Q: How does a small helical binder hold on to a surface where greasy leucines and prolines lie among charged glutamates and exposed loop backbone? That is the problem at this site on endonuclease YncB, a thermonuclease-family protein from Propionibacteriales.

The target sequence: MTAVAVVVGLLALAADRREGQRDTVVRVVDGDTVVVDDDDAQHRVRLLDVDTPETVAPGQPVQCLGPEASALLEQRLPVGAEVVLEFDEDRLDRYDRELAGVFDADDVLVNAEIARAGLGVAVVHTPNRRFYADVLEAQEEAERRERGRYSPSLACTPGPR

The starting minibinder, 63 residues long: QELKIDPEEFRERYEEFVAKAKKEIKGLGFPPELQKAIFKKYAEQFKEQFIAEQAEEQAKAAQ

Co-folded model of the target and the binder:
């Protein structure tokens, strides 16, 4: 194997982006992870640029707003719904989840809608920041509207931010 | 061994759950359809937990 052949193989792998594919929702895993089927295989997809409530340590009360974030994602992405994925520089995380913006049938960025409900916060995990501005704007709306984690009526303590 | 559930115990605990869940959800600024979805998720979790607790208690009682 020559050094040229190895470099060409690596470049071909890096060019394998399937932007705009229609996938079908199989199930929601939690508030920021969904399983989709692309007619070939099932993929775990982690929604980019948004974090939903942290998992608390064992022996702690129910995770603040975790069930609510999961319920939102299930409502927006019911089993059998069609979605379109848009990717960023890093395609996969260390757990082999696809990292994507997830658009529903109405072309709504679901990543941002989580934050708009006050059920997630905008984050950057370098180098991926493609949807950060949209998620942050949605988060700022949730703050102004006092939704979810920003509600004065919230009985649990959400994580930072 | 078949799990036995006391309908009155379930009803009493379910009524307490409903009152608490509706109060918690109402204050969070969600639109009505999201509130319904959240309640449904809570109710599923409540029922799973209730069944698991009953199974554990009846297994212990059979020892």
């Amino acid at each position: 194997m020559t050094a040229v052949a190895v470099v060409v193989g690596l470049l071909a792998l890096a060019a394998d982006r399937r932007e705009g594919q229609r996938d079908t929702v199989v199930r929601v895993v939690d508030g920021d992870t969904v399983v989709v089927d692309d007619d070939d295989a099932q993929h775990r997809v982690r929604l980019l640029d948004v974090d939903t409530p942290e998992t608390v340590a064992p022996g702690q009360p129910v995770q603040c707003l975790g069930p609510e974030a999961s319920a939102l994602l299930e409502q927006r992405l019911p089993v059998g719904a069609e979605v379109v994925l848009e990717f960023d520089e890093d395609r996969l995380d260390r757990y082999d989840r696809e990292l994507a913006g997830v658009f529903d049938a109405d072309d709504v960025l679901v990543n941002a809608e989580i934050a708009r409900a006050g059920l997630g916060v905008a984050v950057v995990h370098t180098p991926n920041r493609r949807f950060y501005a949209d998620v942050l704007e949605a988060q700022e709306e949730a703050e102004r509207r006092e939704r979810g984690r920003y509600s004065p009526s919230l009985a649990c303590t959400p994580g930072p931010r | 061994q078949e799990l036995k559930i006391d309908p009155e115990e379930f009803r009493e605990r379910y009524e307490e759950f409903v009152a608490k869940a509706k109060k918690e959800i109402k204050g969070l600024g969600f639109p009505p359809e999201l509130q319904k979805a959240i309640f449904k998720k809570y109710a599923e979790q409540f029922k799973e937990q209730f069944i698991a607790e009953q199974a554990e208690e009846q297994a212990k009682a059979a020892q």

A: It mixes nonpolar and polar contacts. The binder's L28, in helix 1, and F30, in the following loop, rest against target L154 and L119 respectively. From helix 2, its K41 forms a salt bridge with target E74, and its Y42 hydrogen-bonds to target E68. However plausible, all structures and outcomes here are computed, not measured.

Q: After editing the binder from L to R at position 28, F to Y at 30 and E to P at 33, how well does it bind?

A: Probably far less well than the start, which remains the template, the best design so far. No reliable bound structure emerges. Arginine puts a charge where leucine meets target L154, and proline may disturb helix 2, but the edits' effects cannot be separated.

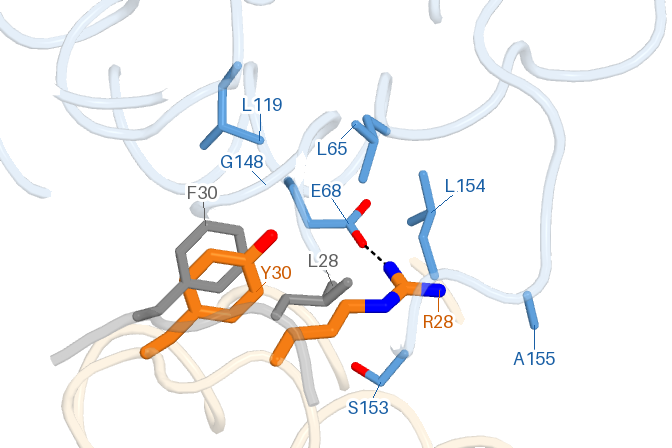
L to R at 28 and F to Y at 30 near target L119 and L154, with old side chains gray, new ones orange and target residues blue. Dashes in these pictures mark polar contacts in a single prediction; the text goes by what most predictions agree on, which may be fewer bonds.

Q: True or false: G to Y at position 27, L to Y at 28 and Y to R at 42 change binding very little.

A: False; predicted binding deteriorates sharply, and the binder's placement is uncertain. The new rings may crowd the target loop around S151 and L154, while position 42 gives up the ring that lies against target E68.

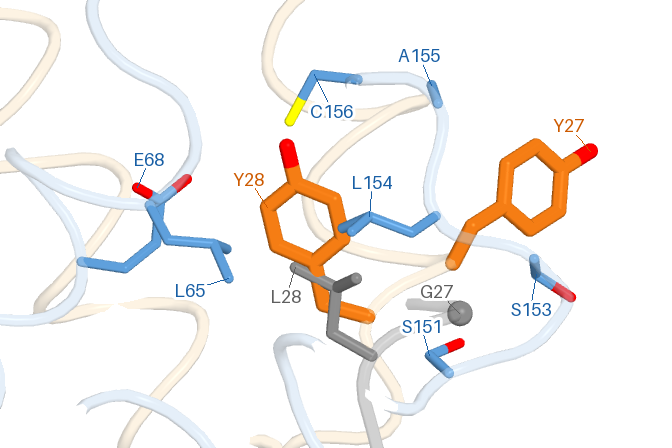
L to Y at 28 and G to Y at 27, beside target S151 and L154.

Q: Does the variant with L to E at position 34, K to L at 41 and Q to R at 45 enhance binding?

A: No, it is expected to reduce binding greatly. With no dependable pose, only the old helix 2 contacts offer clues: glutamate brings charge next to target L72, and leucine cannot pair with target E74.

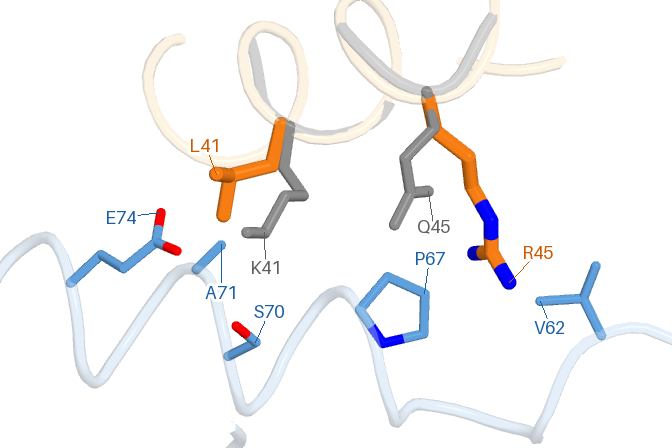
K to L at 41 and Q to R at 45, laid onto the template's pose near target P67 and E74.

Q: Do F to W at position 30, E to R at 33 and A to L at 37 render the binder less effective?

A: Yes, far less effective in the prediction, which settles on no clear arrangement. Tryptophan may be too large for the spot by target A117 and L119, though the other edits, at positions that only graze the target, could also contribute.

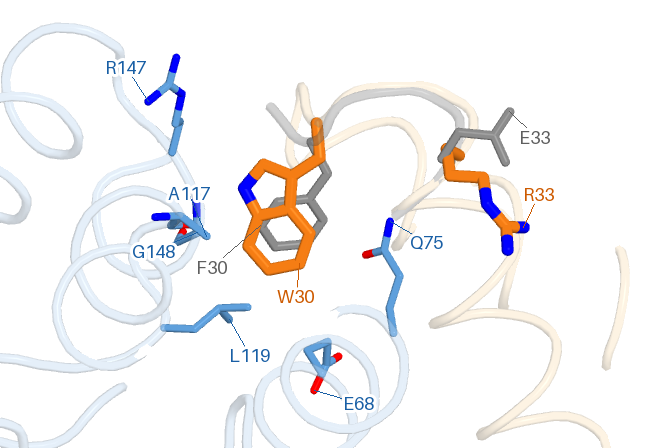
F to W at 30 and E to R at 33, laid onto the template's pose near target Q75, A117 and L119.

Q: Does L to I at position 28, on its own, improve affinity?

A: No, predicted affinity drops, and the pose becomes doubtful. The leucine leans on target L154 while its backbone hydrogen-bonds to that of target G148. Isoleucine is just as greasy but branches closer to the backbone, which suggests that shape matters here.

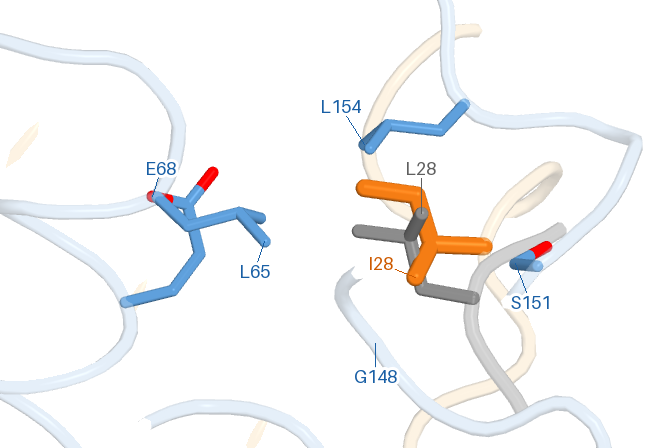
L to I at 28, near target G148 and L154.

Q: Do G to A at position 27 and Q to I at 45 make the association less stable?

A: No, the modelled association becomes more stable, and this variant becomes the template. Glutamine only brushes target P67, whereas isoleucine settles against both V62 and P67, and binder L34 gains contact with target A71 and Q75. This nonpolar contact may outweigh the lost backbone hydrogen bonds to target S151 and G148, though neither edit can be credited alone.

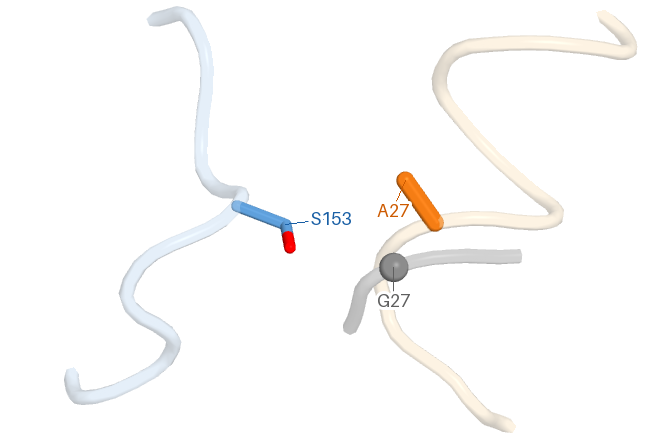
G to A at 27, beside target S153.

Q: After I to L at position 45, how well does the new template bind?

A: Probably less well, so isoleucine stays. Leucine keeps target P67 but loses V62, and the binder's L34 and K41 both slip away from target A71. Isoleucine's branching seems better suited to this patch.

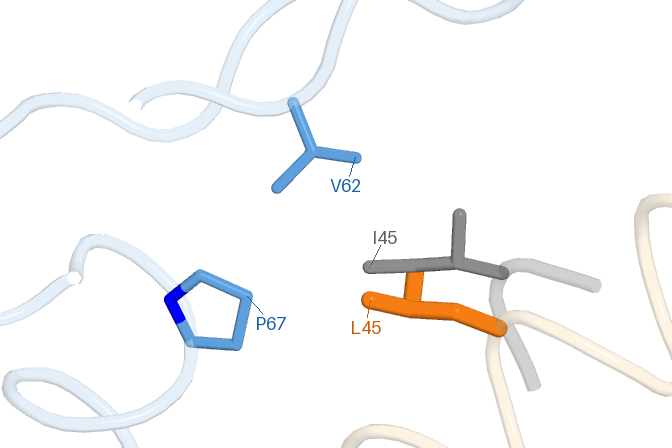
I to L at 45, with target V62 and P67.

Q: True or false: K to R at position 41 with Q to A at 49 changes binding very little.

A: False; computed binding deteriorates greatly. Arginine keeps the positive charge yet touches only target P67, giving up the salt bridge to E74 and contact with S70 and A71. Alanine loses a light touch on target Q60 and V62. The salt bridge looks like the costlier loss, but that is an inference.

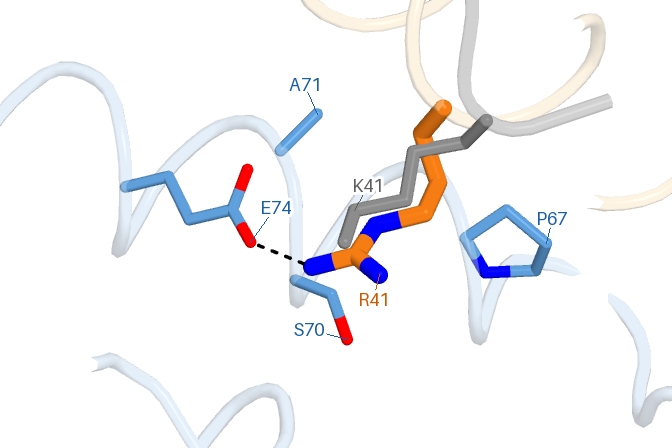
K to R at 41, with target P67, S70, A71 and E74.

Q: Does Y to T at position 42 enhance binding?

A: No, it severely reduces predicted binding and leaves no trustworthy pose. The tyrosine lies over target P67 and E68 and hydrogen-bonds to the latter. Threonine also has a hydroxyl, but is probably too short for either job.

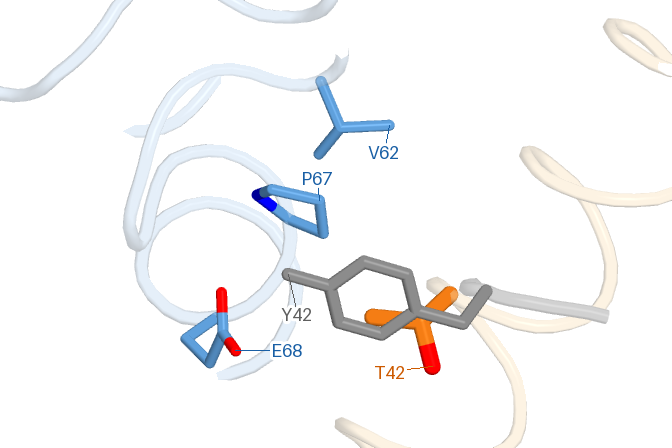
Y to T at 42, with target V62, P67 and E68.

Q: Do L to T at position 28, F to H at 30 and L to N at 34 make the binder less effective?

A: Yes, it is predicted to be much less effective, with no well-defined complex. All three edits put more polar side chains where the template meets target leucines, namely L154, L119 and L72. Burying polar groups without partners is costly, which may explain the result.

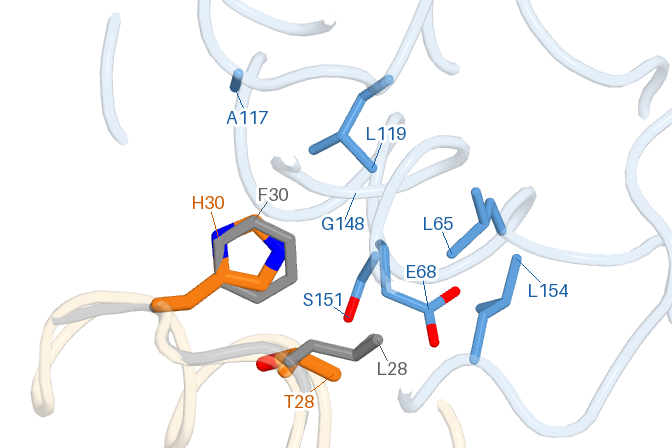
L to T at 28 and F to H at 30, laid onto the template's pose near target L119 and L154.

Q: Can you tell me whether A to Y at position 52 improves affinity?

A: Yes, predicted affinity improves, and the edit joins the template. Alanine, far along helix 2, has no lasting contact, but tyrosine reaches target P58 and G59. Proline and glycine offer good surfaces for an aromatic ring, so the gain plausibly comes from extending the interface. Binder Q49 also acquires a hydrogen bond to the backbone of target G59.

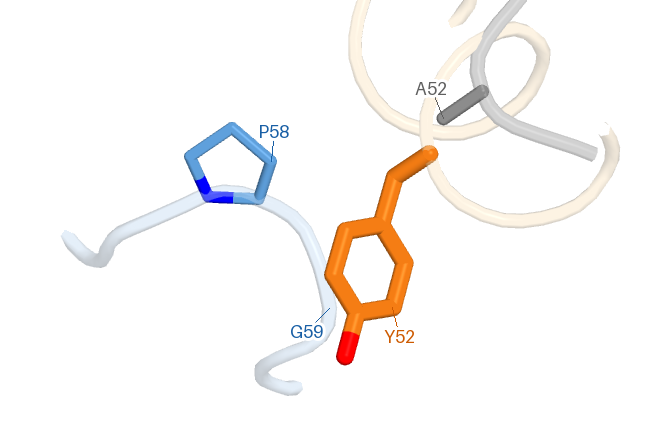
A to Y at 52, with target P58 and G59.

Q: Does F to L at position 30 make the association less stable?

A: No, modelled stability is about the same, and the template keeps phenylalanine. Leucine trades target L119 for A117 and R147. Binder A27 gains a backbone hydrogen bond to target S151, while binder K41 loses its hydrogen bond to target S70. These and other shifts appear to cancel.

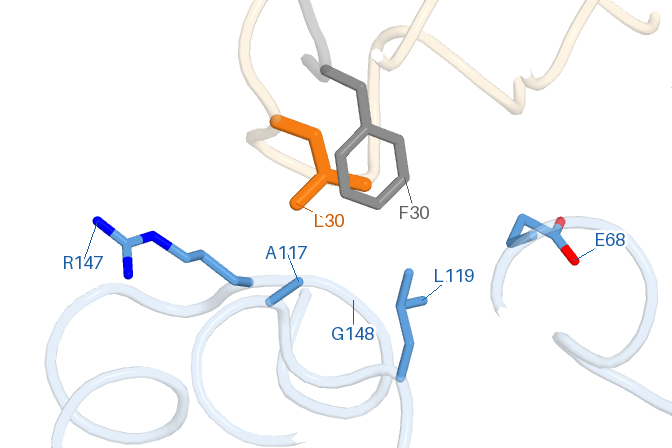
F to L at 30, with target A117, L119 and R147.

Q: After L to N at position 34 and I to L at 38, how well does the binder bind?

A: Probably far less well, and where it sits is unclear. Asparagine removes a greasy side chain from target A71, L72 and Q75, while leucine alters the shape presented to target E68. Either could be responsible.

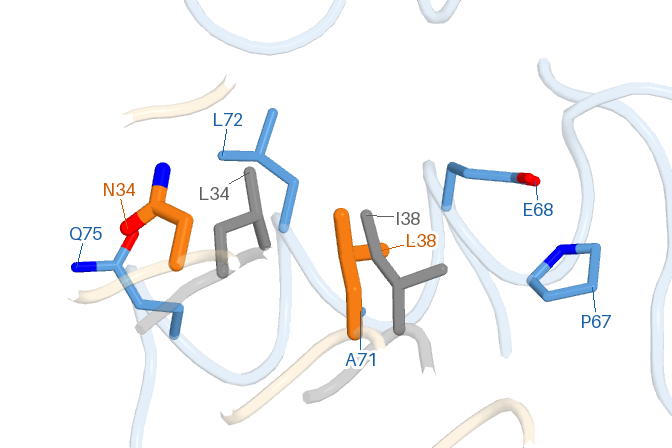
L to N at 34 and I to L at 38, near target E68, A71, L72 and Q75.

Q: True or false: E to F at position 24, E to K at 33 and K to M at 41 change binding very little.

A: False; predicted binding falls steeply. Phenylalanine, in helix 1, adds target C156 to its position's contact with A155, and position 33 still only skims target Q75. Methionine stays against target P67 and S70 but loses the hydrogen bond to S70 and the salt bridge to E74, hinting that packing alone cannot replace lysine.

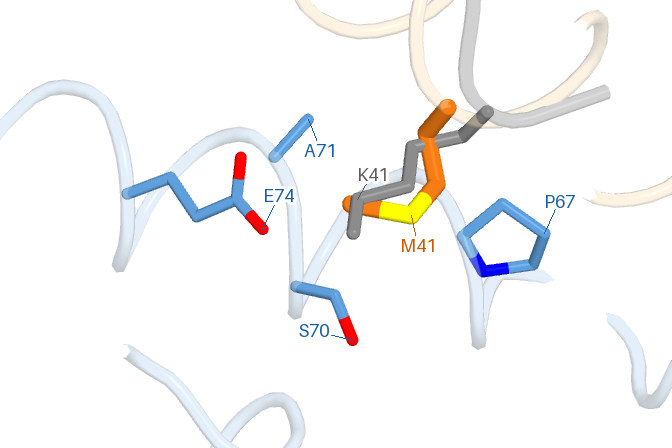
K to M at 41, with target P67, S70 and E74.

Q: Does the variant with A to K at position 19 and F to L at 30 enhance binding?

A: No, computed binding is essentially unaltered, so the template stands. Position 19, in helix 1, makes no persistent contact either way. Leucine again leaves target L119 for A117, with the same shifts elsewhere as when it comes alone.

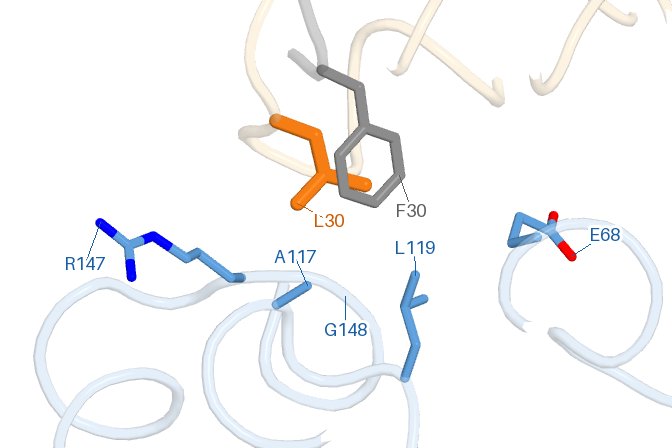
F to L at 30, near target A117, L119 and G148.

Q: Do F to Y at position 30, E to D at 33 and K to Q at 47 render the binder less effective?

A: No, it is predicted to be more effective, and all three edits enter the template. Tyrosine keeps target L119, adds contact with A117, and hydrogen-bonds to the backbone of A117 and G148. Position 33 still hardly meets target Q75, and 47 has no steady partner, so the new hydroxyl is the likeliest cause, though it is not isolated. The earlier setback with this tyrosine may therefore reflect the accompanying arginine and proline.

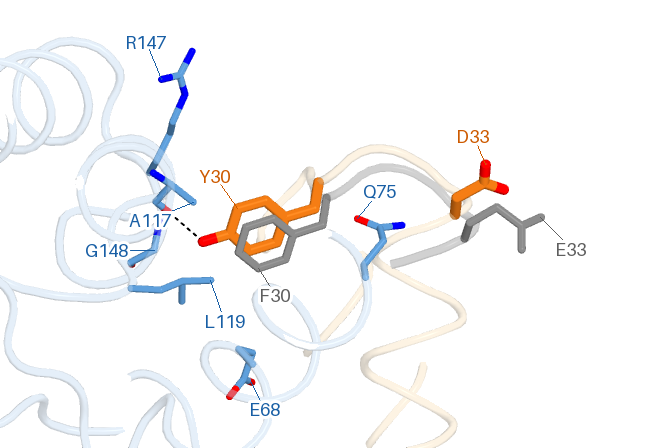
F to Y at 30 and E to D at 33, with target Q75, A117, L119 and G148.

Q: Which design is best overall?

A: The current template, which has a confidently modelled interface and is predicted to bind far better than the start. It carries G to A at 27, F to Y at 30, E to D at 33, Q to I at 45, K to Q at 47 and A to Y at 52.

Its sequence: QELKIDPEEFRERYEEFVAKAKKEIKALGYPPDLQKAIFKKYAEIFQEQFIYEQAEEQAKAAQ

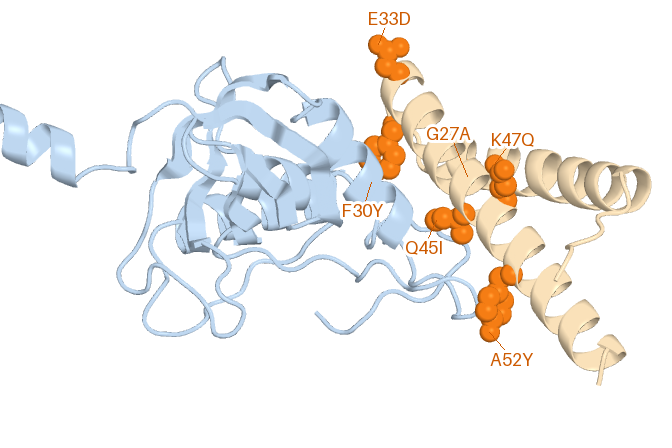
The whole final complex, with the target pale blue, the binder pale orange and side chains that differ from the start as orange spheres.

Q: What does this target want from a binder?

A: The predictions favor well-shaped nonpolar side chains: leucine at binder position 28 against target L154, leucine at 34 against target L72, and isoleucines at 38 and 45 against target E68 and P67 respectively. They favor tyrosine at 30 and 42, where the ring can pack while the hydroxyl finds target backbone or E68, and at 52, against target P58 and G59. Position 41 does best as lysine, paired with target E74.

They disfavor isoleucine at 28, leucine at 45 and threonine at 42, so even similar chemistry is no guarantee. Polar replacements at 28 and 34, tryptophan or histidine at 30, and replacing the lysine at 41 also look best avoided, although that evidence comes only from combined edits.